# Nanobody mutations against a Bacillaceae cupin domain-containing protein

Target sequence: MKLFRFAQEEGTLITQYDSHFKMTKLLANTGDVHMSCMYVNSGDCIGTHETTVPQLFLVVQGEGIVRGSDKQEMRVKAGEAAFWKAGEYHAARSETGMMAIVIEGLDIKPDQFMKEFLPTPTPETSLY

Starting nanobody (VHH): QVQLQESGGGLVQPGGSLRLSCAASGRSISDFYSSWFRQAPGKEREFVAVASPGGRKAFYADSVQGRFTVSRDDAKNTVYLQMNSLKPEDTAVYYCAIKDFYTKGPPQTYWGQGTQVTVSA

Predicted structure:
Amino acid sequence: MKLFRFAQEEGTLITQYDSHFKMTKLLANTGDVHMSCMYVNSGDCIGTHETTVPQLFLVVQGEGIVRGSDKQEMRVKAGEAAFWKAGEYHAARSETGMMAIVIEGLDIKPDQFMKEFLPTPTPETSLY
Amino acid sequence: QVQLQESGGGLVQPGGSLRLSCAASGRSISDFYSSWFRQAPGKEREFVAVASPGGRKAFYADSVQGRFTVSRDDAKNTVYLQMNSLKPEDTAVYYCAIKDFYTKGPPQTYWGQGTQVTVSA
Repeated sequence: MKLFRFAQEEGTLITQYDSHFKMTKLLANTGDVHMSCMYVNSGDCIGTHETTVPQLFLVVQGEGIVRGSDKQEMRVKAGEAAFWKAGEYHAARSETGMMAIVIEGLDIKPDQFMKEFLPTPTPETSLY
Repeated sequence: QVQLQESGGGLVQPGGSLRLSCAASGRSISDFYSSWFRQAPGKEREFVAVASPGGRKAFYADSVQGRFTVSRDDAKNTVYLQMNSLKPEDTAVYYCAIKDFYTKGPPQTYWGQGTQVTVSA
């Protein structure tokens, strides 16, 4: 599992056509992709299962916990994403709720545009 | 509904070849992702390969890259795994899976029952 940032602090100011906004590029992909919006409400989860098609999980609102095959749980919040390659196990949950855009396909290369980050692991479970 | 039936497993010597088939019934699978997984005794099921609809792109586990090839025959509603240069560590039950993104509800993954591949001298 890899984590990426696409929040506005990673963005580029766009002024073309007399515009004024910040943009973070997510993907450039010429292959087939499937997209969905997932509402992981407070106490909801995406149960652990195998990733058969690579999956990008873009948190747009709220925050949650994601997990890969190493079973290490990582926090993600709005403007952050998780990526699971084919063959990984994946899971997600949220204590307070999150909304995510999910993109699945073979040509997903999140590191092409988004900055990968190595989060500090959640403090040991003895504290929580 | 989609039903999957794998075939083509068996006993083969090291360095040999096998071709696995995954025949689908109930619906055309031409628009679906297809994948192969395997499970050796006492191990978790592991990824082998995945192919996009129409077979234009494929991705392989590092352990099989260059030895295994996925293909499909849409007229027969069947996907294939060509396995060359087989090794004893390829011994496993091989499963095909089909992911359908066009369901009315959430995407559905269909699994076959598996076919045994044994590589031994």

The site on this cupin domain-containing protein spans strands and loops, covering target residues T30 to S36, E50 to P54, A86, G87, Y89 and E104 to D107. It mixes nonpolar side chains, such as V53 and L106, with the acidic D32, E50, E104 and D107. Numbering is sequential along each chain and follows no antibody scheme.

All structures and binding effects here are computed predictions, and none has been measured. Each trial mutates the parent, meaning the best nanobody so far, and is compared with it.

## Trial 1: A51->V

A51 in CDR2 only grazes target L106. The valine variant ranks lower, so alanine stays. No reliable pose emerges, leaving no contacts to explain the drop.

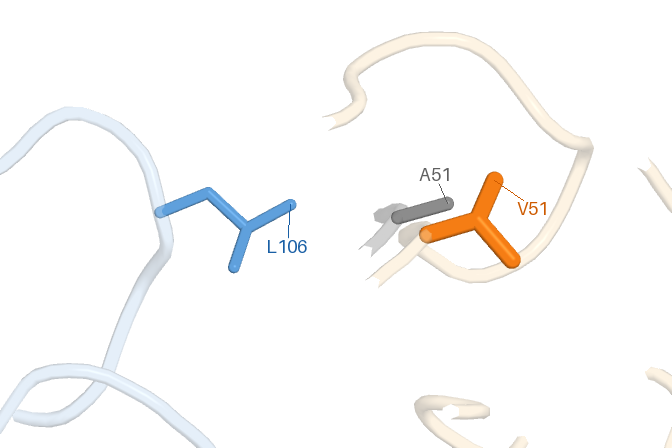
A51->V beside target L106, with the old side chain gray, the new one orange and the target blue. These views use one predicted model apiece and draw its polar contacts as dashes; the text follows the consensus of the predictions, so the two can differ.

## Trial 2: F59->L

F59 in CDR2 has no consistent contact with the target. With leucine, the design ranks far higher and becomes the parent. L59 rests against target P54 and L106, suggesting that a branched aliphatic side chain fits this nonpolar patch better than a flat ring.

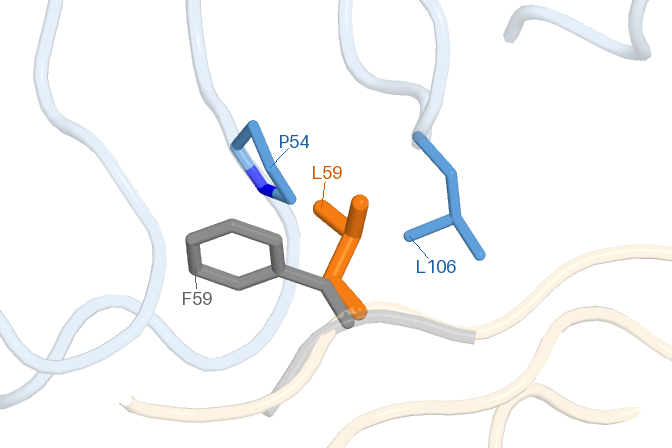
F59->L with target P54 and L106.

## Trial 3: A51->P + S52->K + K57->Y + F101->R

In CDR2, A51 grazes target L106, S52 sits against it, and K57 forms a salt bridge with target D107. F101 in CDR3 touches target H34, V53 and E104. The combination is expected to hurt greatly and is dropped.

P51 still grazes target L106, and K52 takes over the salt bridge as Y57 loses contact. R101 pairs with target E104 and hydrogen-bonds to target T52, which gains a bond from binder S35 but loses binder W111. The new polar contacts do not explain the loss, and no single mutation can be blamed.

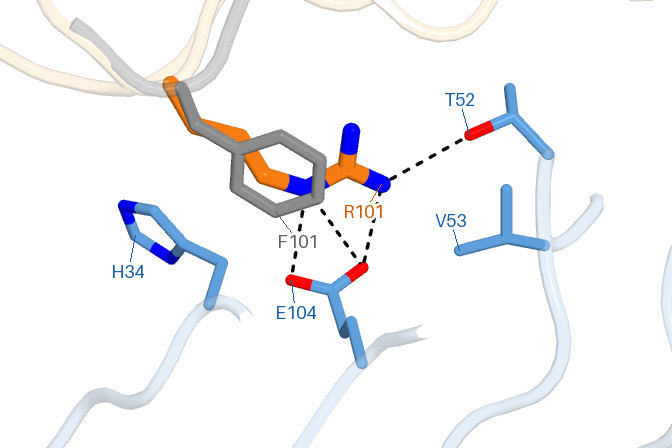
F101->R with target H34, T52, V53 and E104.

## Trial 4: Y102->T

Y102 in CDR3 lies against target H34. Threonine ranks about the same, and the parent stands. T102 makes no lasting contact, so the tyrosine ring probably contributes little.

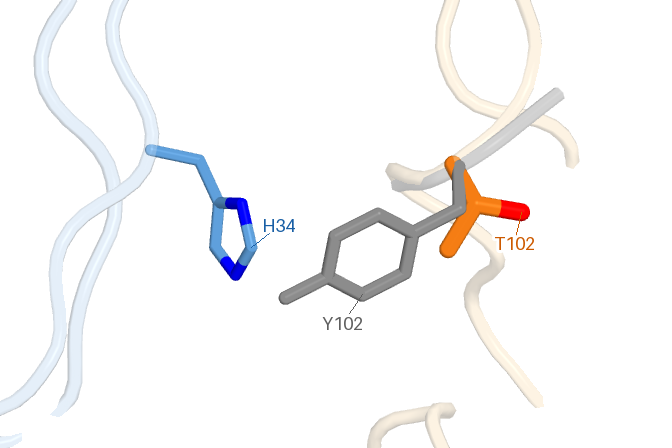
Y102->T with target H34.

## Trial 5: T109->L

T109 in CDR3 just reaches target T52. Leucine is expected to make little difference and is not kept. L109 sits more fully against T52, but binder F101 loses target V53 and E104, and binder Y102 loses target H34. These changes may cancel out.

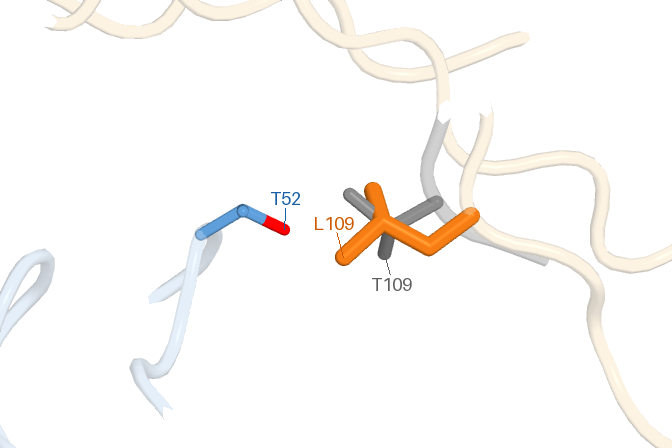
T109->L with target T52.

## Trial 6: Y33->F

Y33 in CDR1 nestles among target H34, V53 and L106. Phenylalanine ranks higher and is carried forward.

F33 keeps those contacts and adds target G105, perhaps because a ring without the hydroxyl settles better on this largely nonpolar surface. Binder S35 gains a hydrogen bond to the target T52 backbone, and binder K99 lies against target E104. Binder F101 trades target V53 and E104 for M35, while binder Y102 eases off target H34.

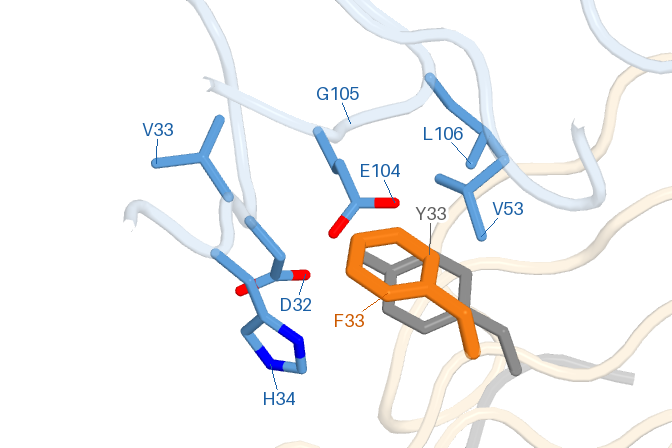
Y33->F with target residues including H34, V53, G105 and L106.

## Trial 7: L59->F

Binder L59 rests on target L106. Restoring phenylalanine is expected to hurt greatly, so leucine remains. The ring only skims L106, supporting the idea that shape matters more than nonpolar bulk here.

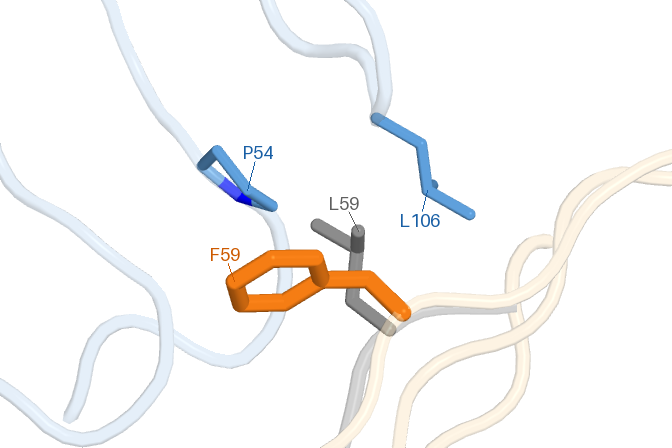
L59->F with target P54 and L106.

## Trial 8: R56->N

R56 in CDR2 forms a salt bridge with target D32. Asparagine leaves the ranking essentially unchanged and is not adopted. N56 hardly reaches D32, and framework F37 loses target E50. The bridge may be worth little, as is common when water competes for the charges.

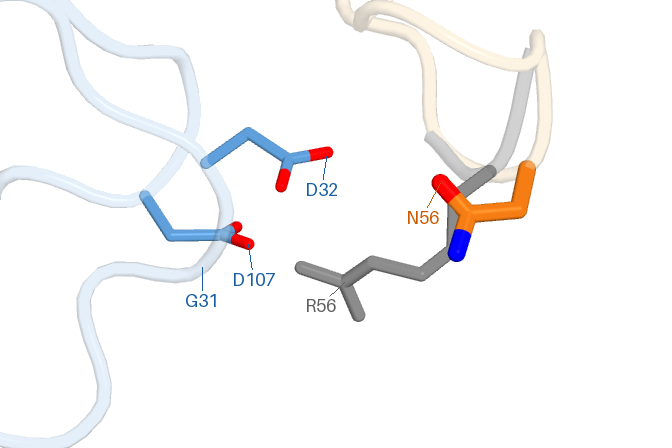
R56->N with target G31, D32 and D107.

## Trial 9: R56->K

Binder R56, the partner of target D32, becomes lysine, which keeps the positive charge. The variant ranks about level, and arginine stays. K56 has no stable target contact, again suggesting that this salt bridge is dispensable.

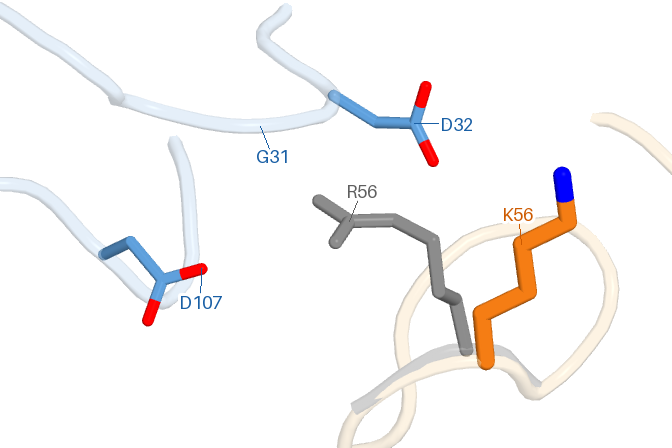
R56->K with target G31, D32 and D107.

## Trial 10: F33->N + V50->I + A58->V + F101->M

Binder F33 touches target H34, V53, G105 and L106. In CDR2, V50 leans on target L106 and A58 grazes it, while F101 in CDR3 lies along target H34, M35 and S36. This set ranks far lower and is discarded. It yields no dependable pose. Swapping the F33 ring for a small polar group is a plausible cause, but that change is not isolated.

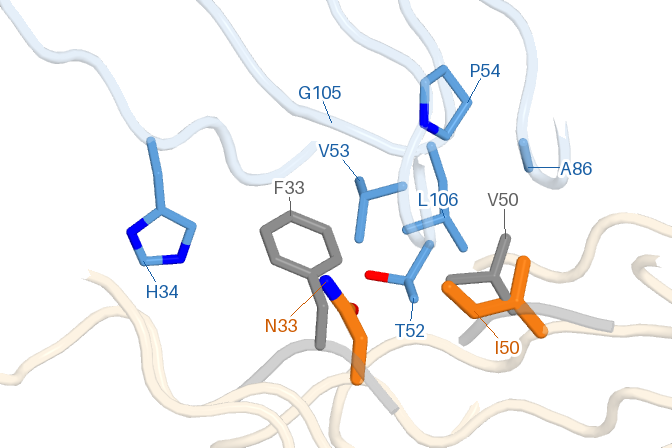
F33->N + V50->I with target residues including H34, V53, G105 and L106.

## Trial 11: S30->N + K57->Q + K99->N + Y102->P

S30 in CDR1 has no regular target contact, and Y102 in CDR3 only brushes target H34. Binder K57 and K99 form salt bridges with target D107 and E104, respectively. Together the mutations are expected to help, and all four enter the parent.

Both bridges disappear: Q57 lies against target L106, and N99 hydrogen-bonds to target T52. N30 and P102 make no persistent contact, while binder F33 adds target V33. Neutral amides may be cheaper to bury than lysines, although the credit cannot be divided among the four.

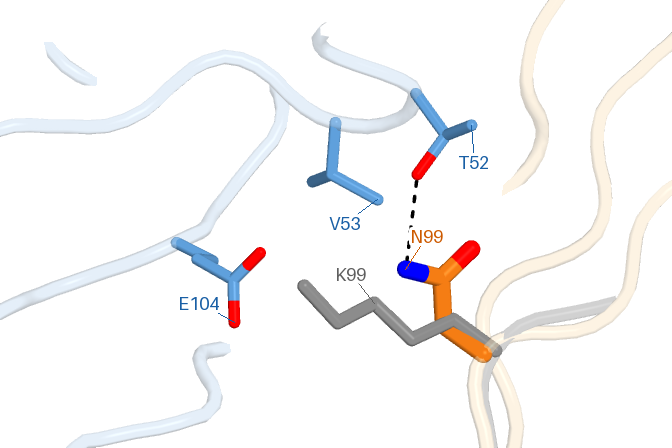
K99->N with target T52, V53 and E104.

## Trial 12: T109->I

Binder T109 has marginal contact with target T52. Isoleucine is expected neither to help nor to hurt, so threonine stays. Like leucine earlier, I109 rests on T52, implying that extra nonpolar contact here earns little.

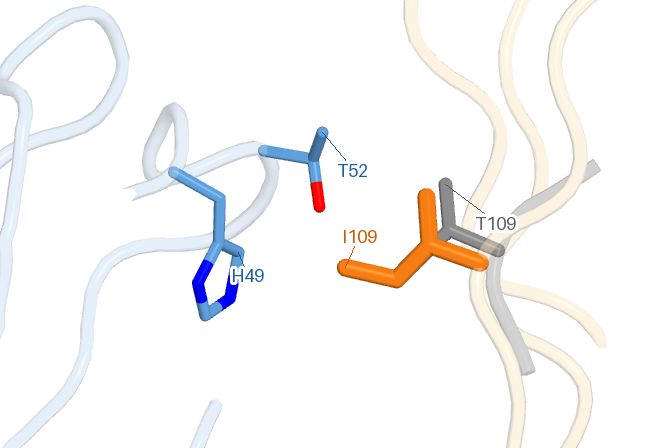
T109->I with target H49 and T52.

## Trial 13: F33->L + V50->Q + S52->D + F101->M

Binder F33 touches target V33, H34, V53, G105 and L106. Binder V50 and S52 also meet target L106, and binder F101 meets target H34. The variant ranks far lower, leaving the parent in place. Its pose is too uncertain to interpret. Losing two rings could contribute, as could placing polar groups beside L106 and another acid at an acidic site.

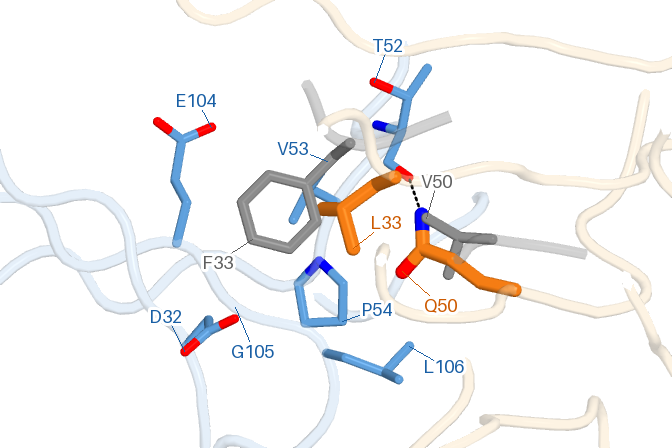
F33->L + V50->Q with target residues including V53, G105 and L106.

## Trial 14: F101->E

Binder F101 rests against target H34. Glutamate is expected to hurt and is not retained. E101 still touches H34 but brings its negative charge close to target E104, making repulsion a likely cause. Binder F33 also loses target V33.

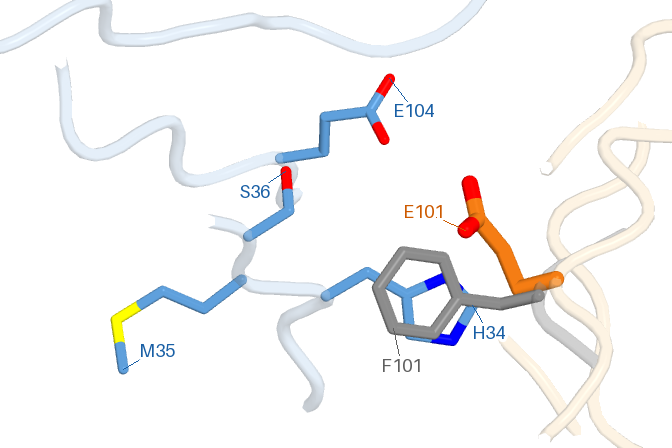
F101->E with target H34, M35, S36 and E104.

## Trial 15: D31->E + L59->F + N99->V + T109->V

D31 in CDR1 brushes target H34, and L59 in CDR2 sits on target L106. In CDR3, N99 hydrogen-bonds to target T52, which binder T109 grazes. Ranking far lower, the combination is dropped. No trustworthy pose is found. L59->F is a likely contributor given trial 7, and valine cannot replace an asparagine side-chain hydrogen bond.

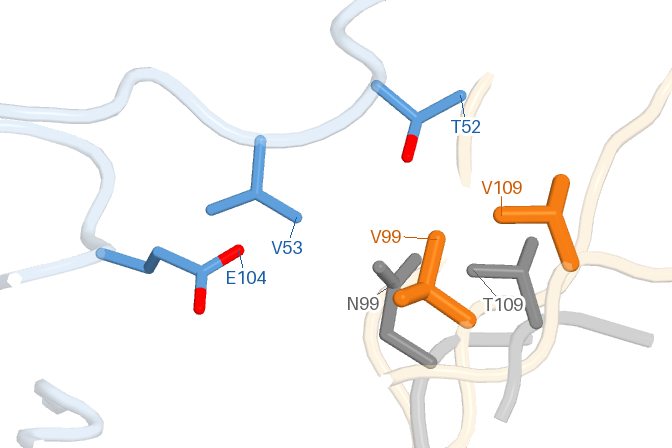
N99->V + T109->V with target T52, V53 and E104.

## Trial 16: A58->S

Binder A58 lightly touches target L106. Serine ranks about equal, and the parent is unchanged. S58 makes the same faint contact, so a small hydroxyl seems tolerated without adding anything.

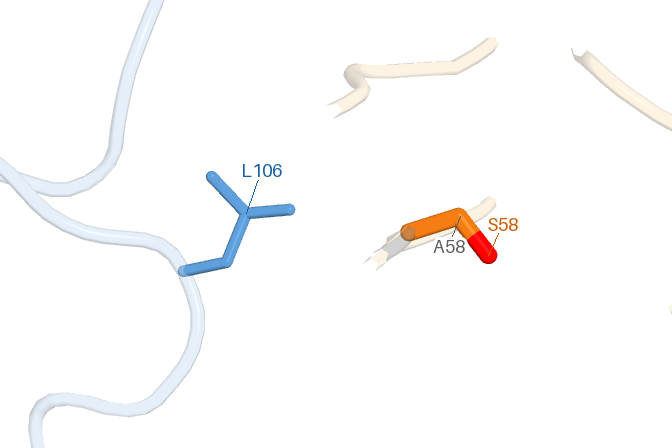
A58->S with target L106.

## Trial 17: S52->N + A58->V + L59->G + F101->L

Binder S52 and L59 sit against target L106, binder A58 grazes it, and binder F101 touches target H34. These mutations are expected to hurt badly and are not carried forward.

N52 leaves target L106 to hydrogen-bond with target D32, which loses its bridge to binder R56. V58 and G59 scarcely reach L106, while L101 keeps the contact with target H34. Uncovering L106 probably contributes, though the individual effects are unresolved.

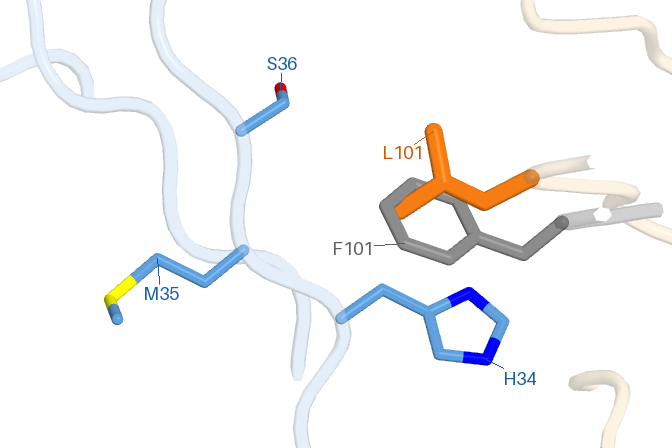
F101->L with target H34, M35 and S36.

## Trial 18: L59->F

Binder L59 contacts target L106, now alongside binder Q57. Phenylalanine ranks lower in this background, and leucine is kept. F59 only skims L106 and Q57 loses its contact there, again suggesting that the ring fits poorly.

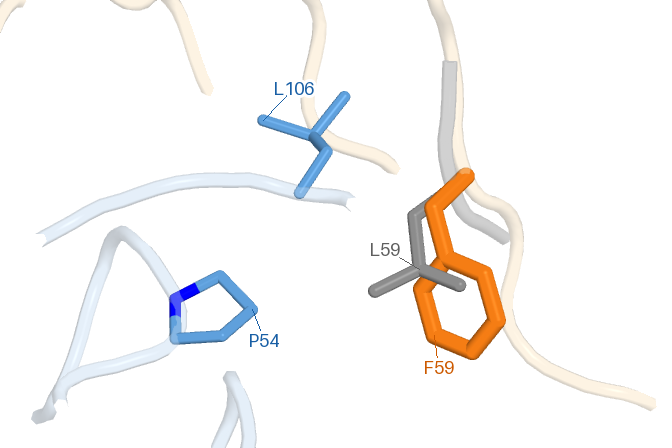
L59->F with target P54 and L106.

## Final design: S30->N + Y33->F + K57->Q + F59->L + K99->N + Y102->P

The best design comes from trial 11 and includes the mutations from trials 2 and 6. It ranks far higher than the start, and its interface is predicted with confidence.

Final sequence: QVQLQESGGGLVQPGGSLRLSCAASGRSINDFFSSWFRQAPGKEREFVAVASPGGRQALYADSVQGRFTVSRDDAKNTVYLQMNSLKPEDTAVYYCAINDFPTKGPPQTYWGQGTQVTVSA

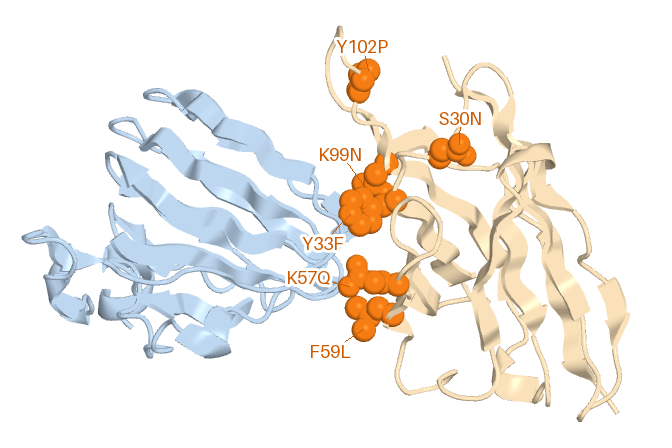
The final complex, with the target pale blue, the binder pale orange and side chains that differ from the start as orange spheres.

## What this target wants from a binder

The predictions favor close, well-shaped contact around target L106, supplied by binder F33, V50, S52, Q57 and L59. The clearest preferences are leucine over phenylalanine at 59 and phenylalanine over tyrosine at 33, where the ring also reaches target H34 and V53.

Binder S35 and N99 provide hydrogen bonds to target T52, and binder F101 covers target H34. Neutral amides at 57 and 99 are favored only as part of a group of mutations. Framework F37, F47 and W111 together cover target E50, T52, A86 and G87, and framework R45 pairs with target E50, but these four positions are untested.

The substitutions tried singly at binder 56, 58, 102 and 109 change little, so a contact alone does not imply stronger predicted binding. The predictions disfavor valine at binder 51, phenylalanine at 59, and an acid at 101 near target E104. With less certainty about the cause, they also disfavor combinations that remove the F33 ring or strip contacts from target L106.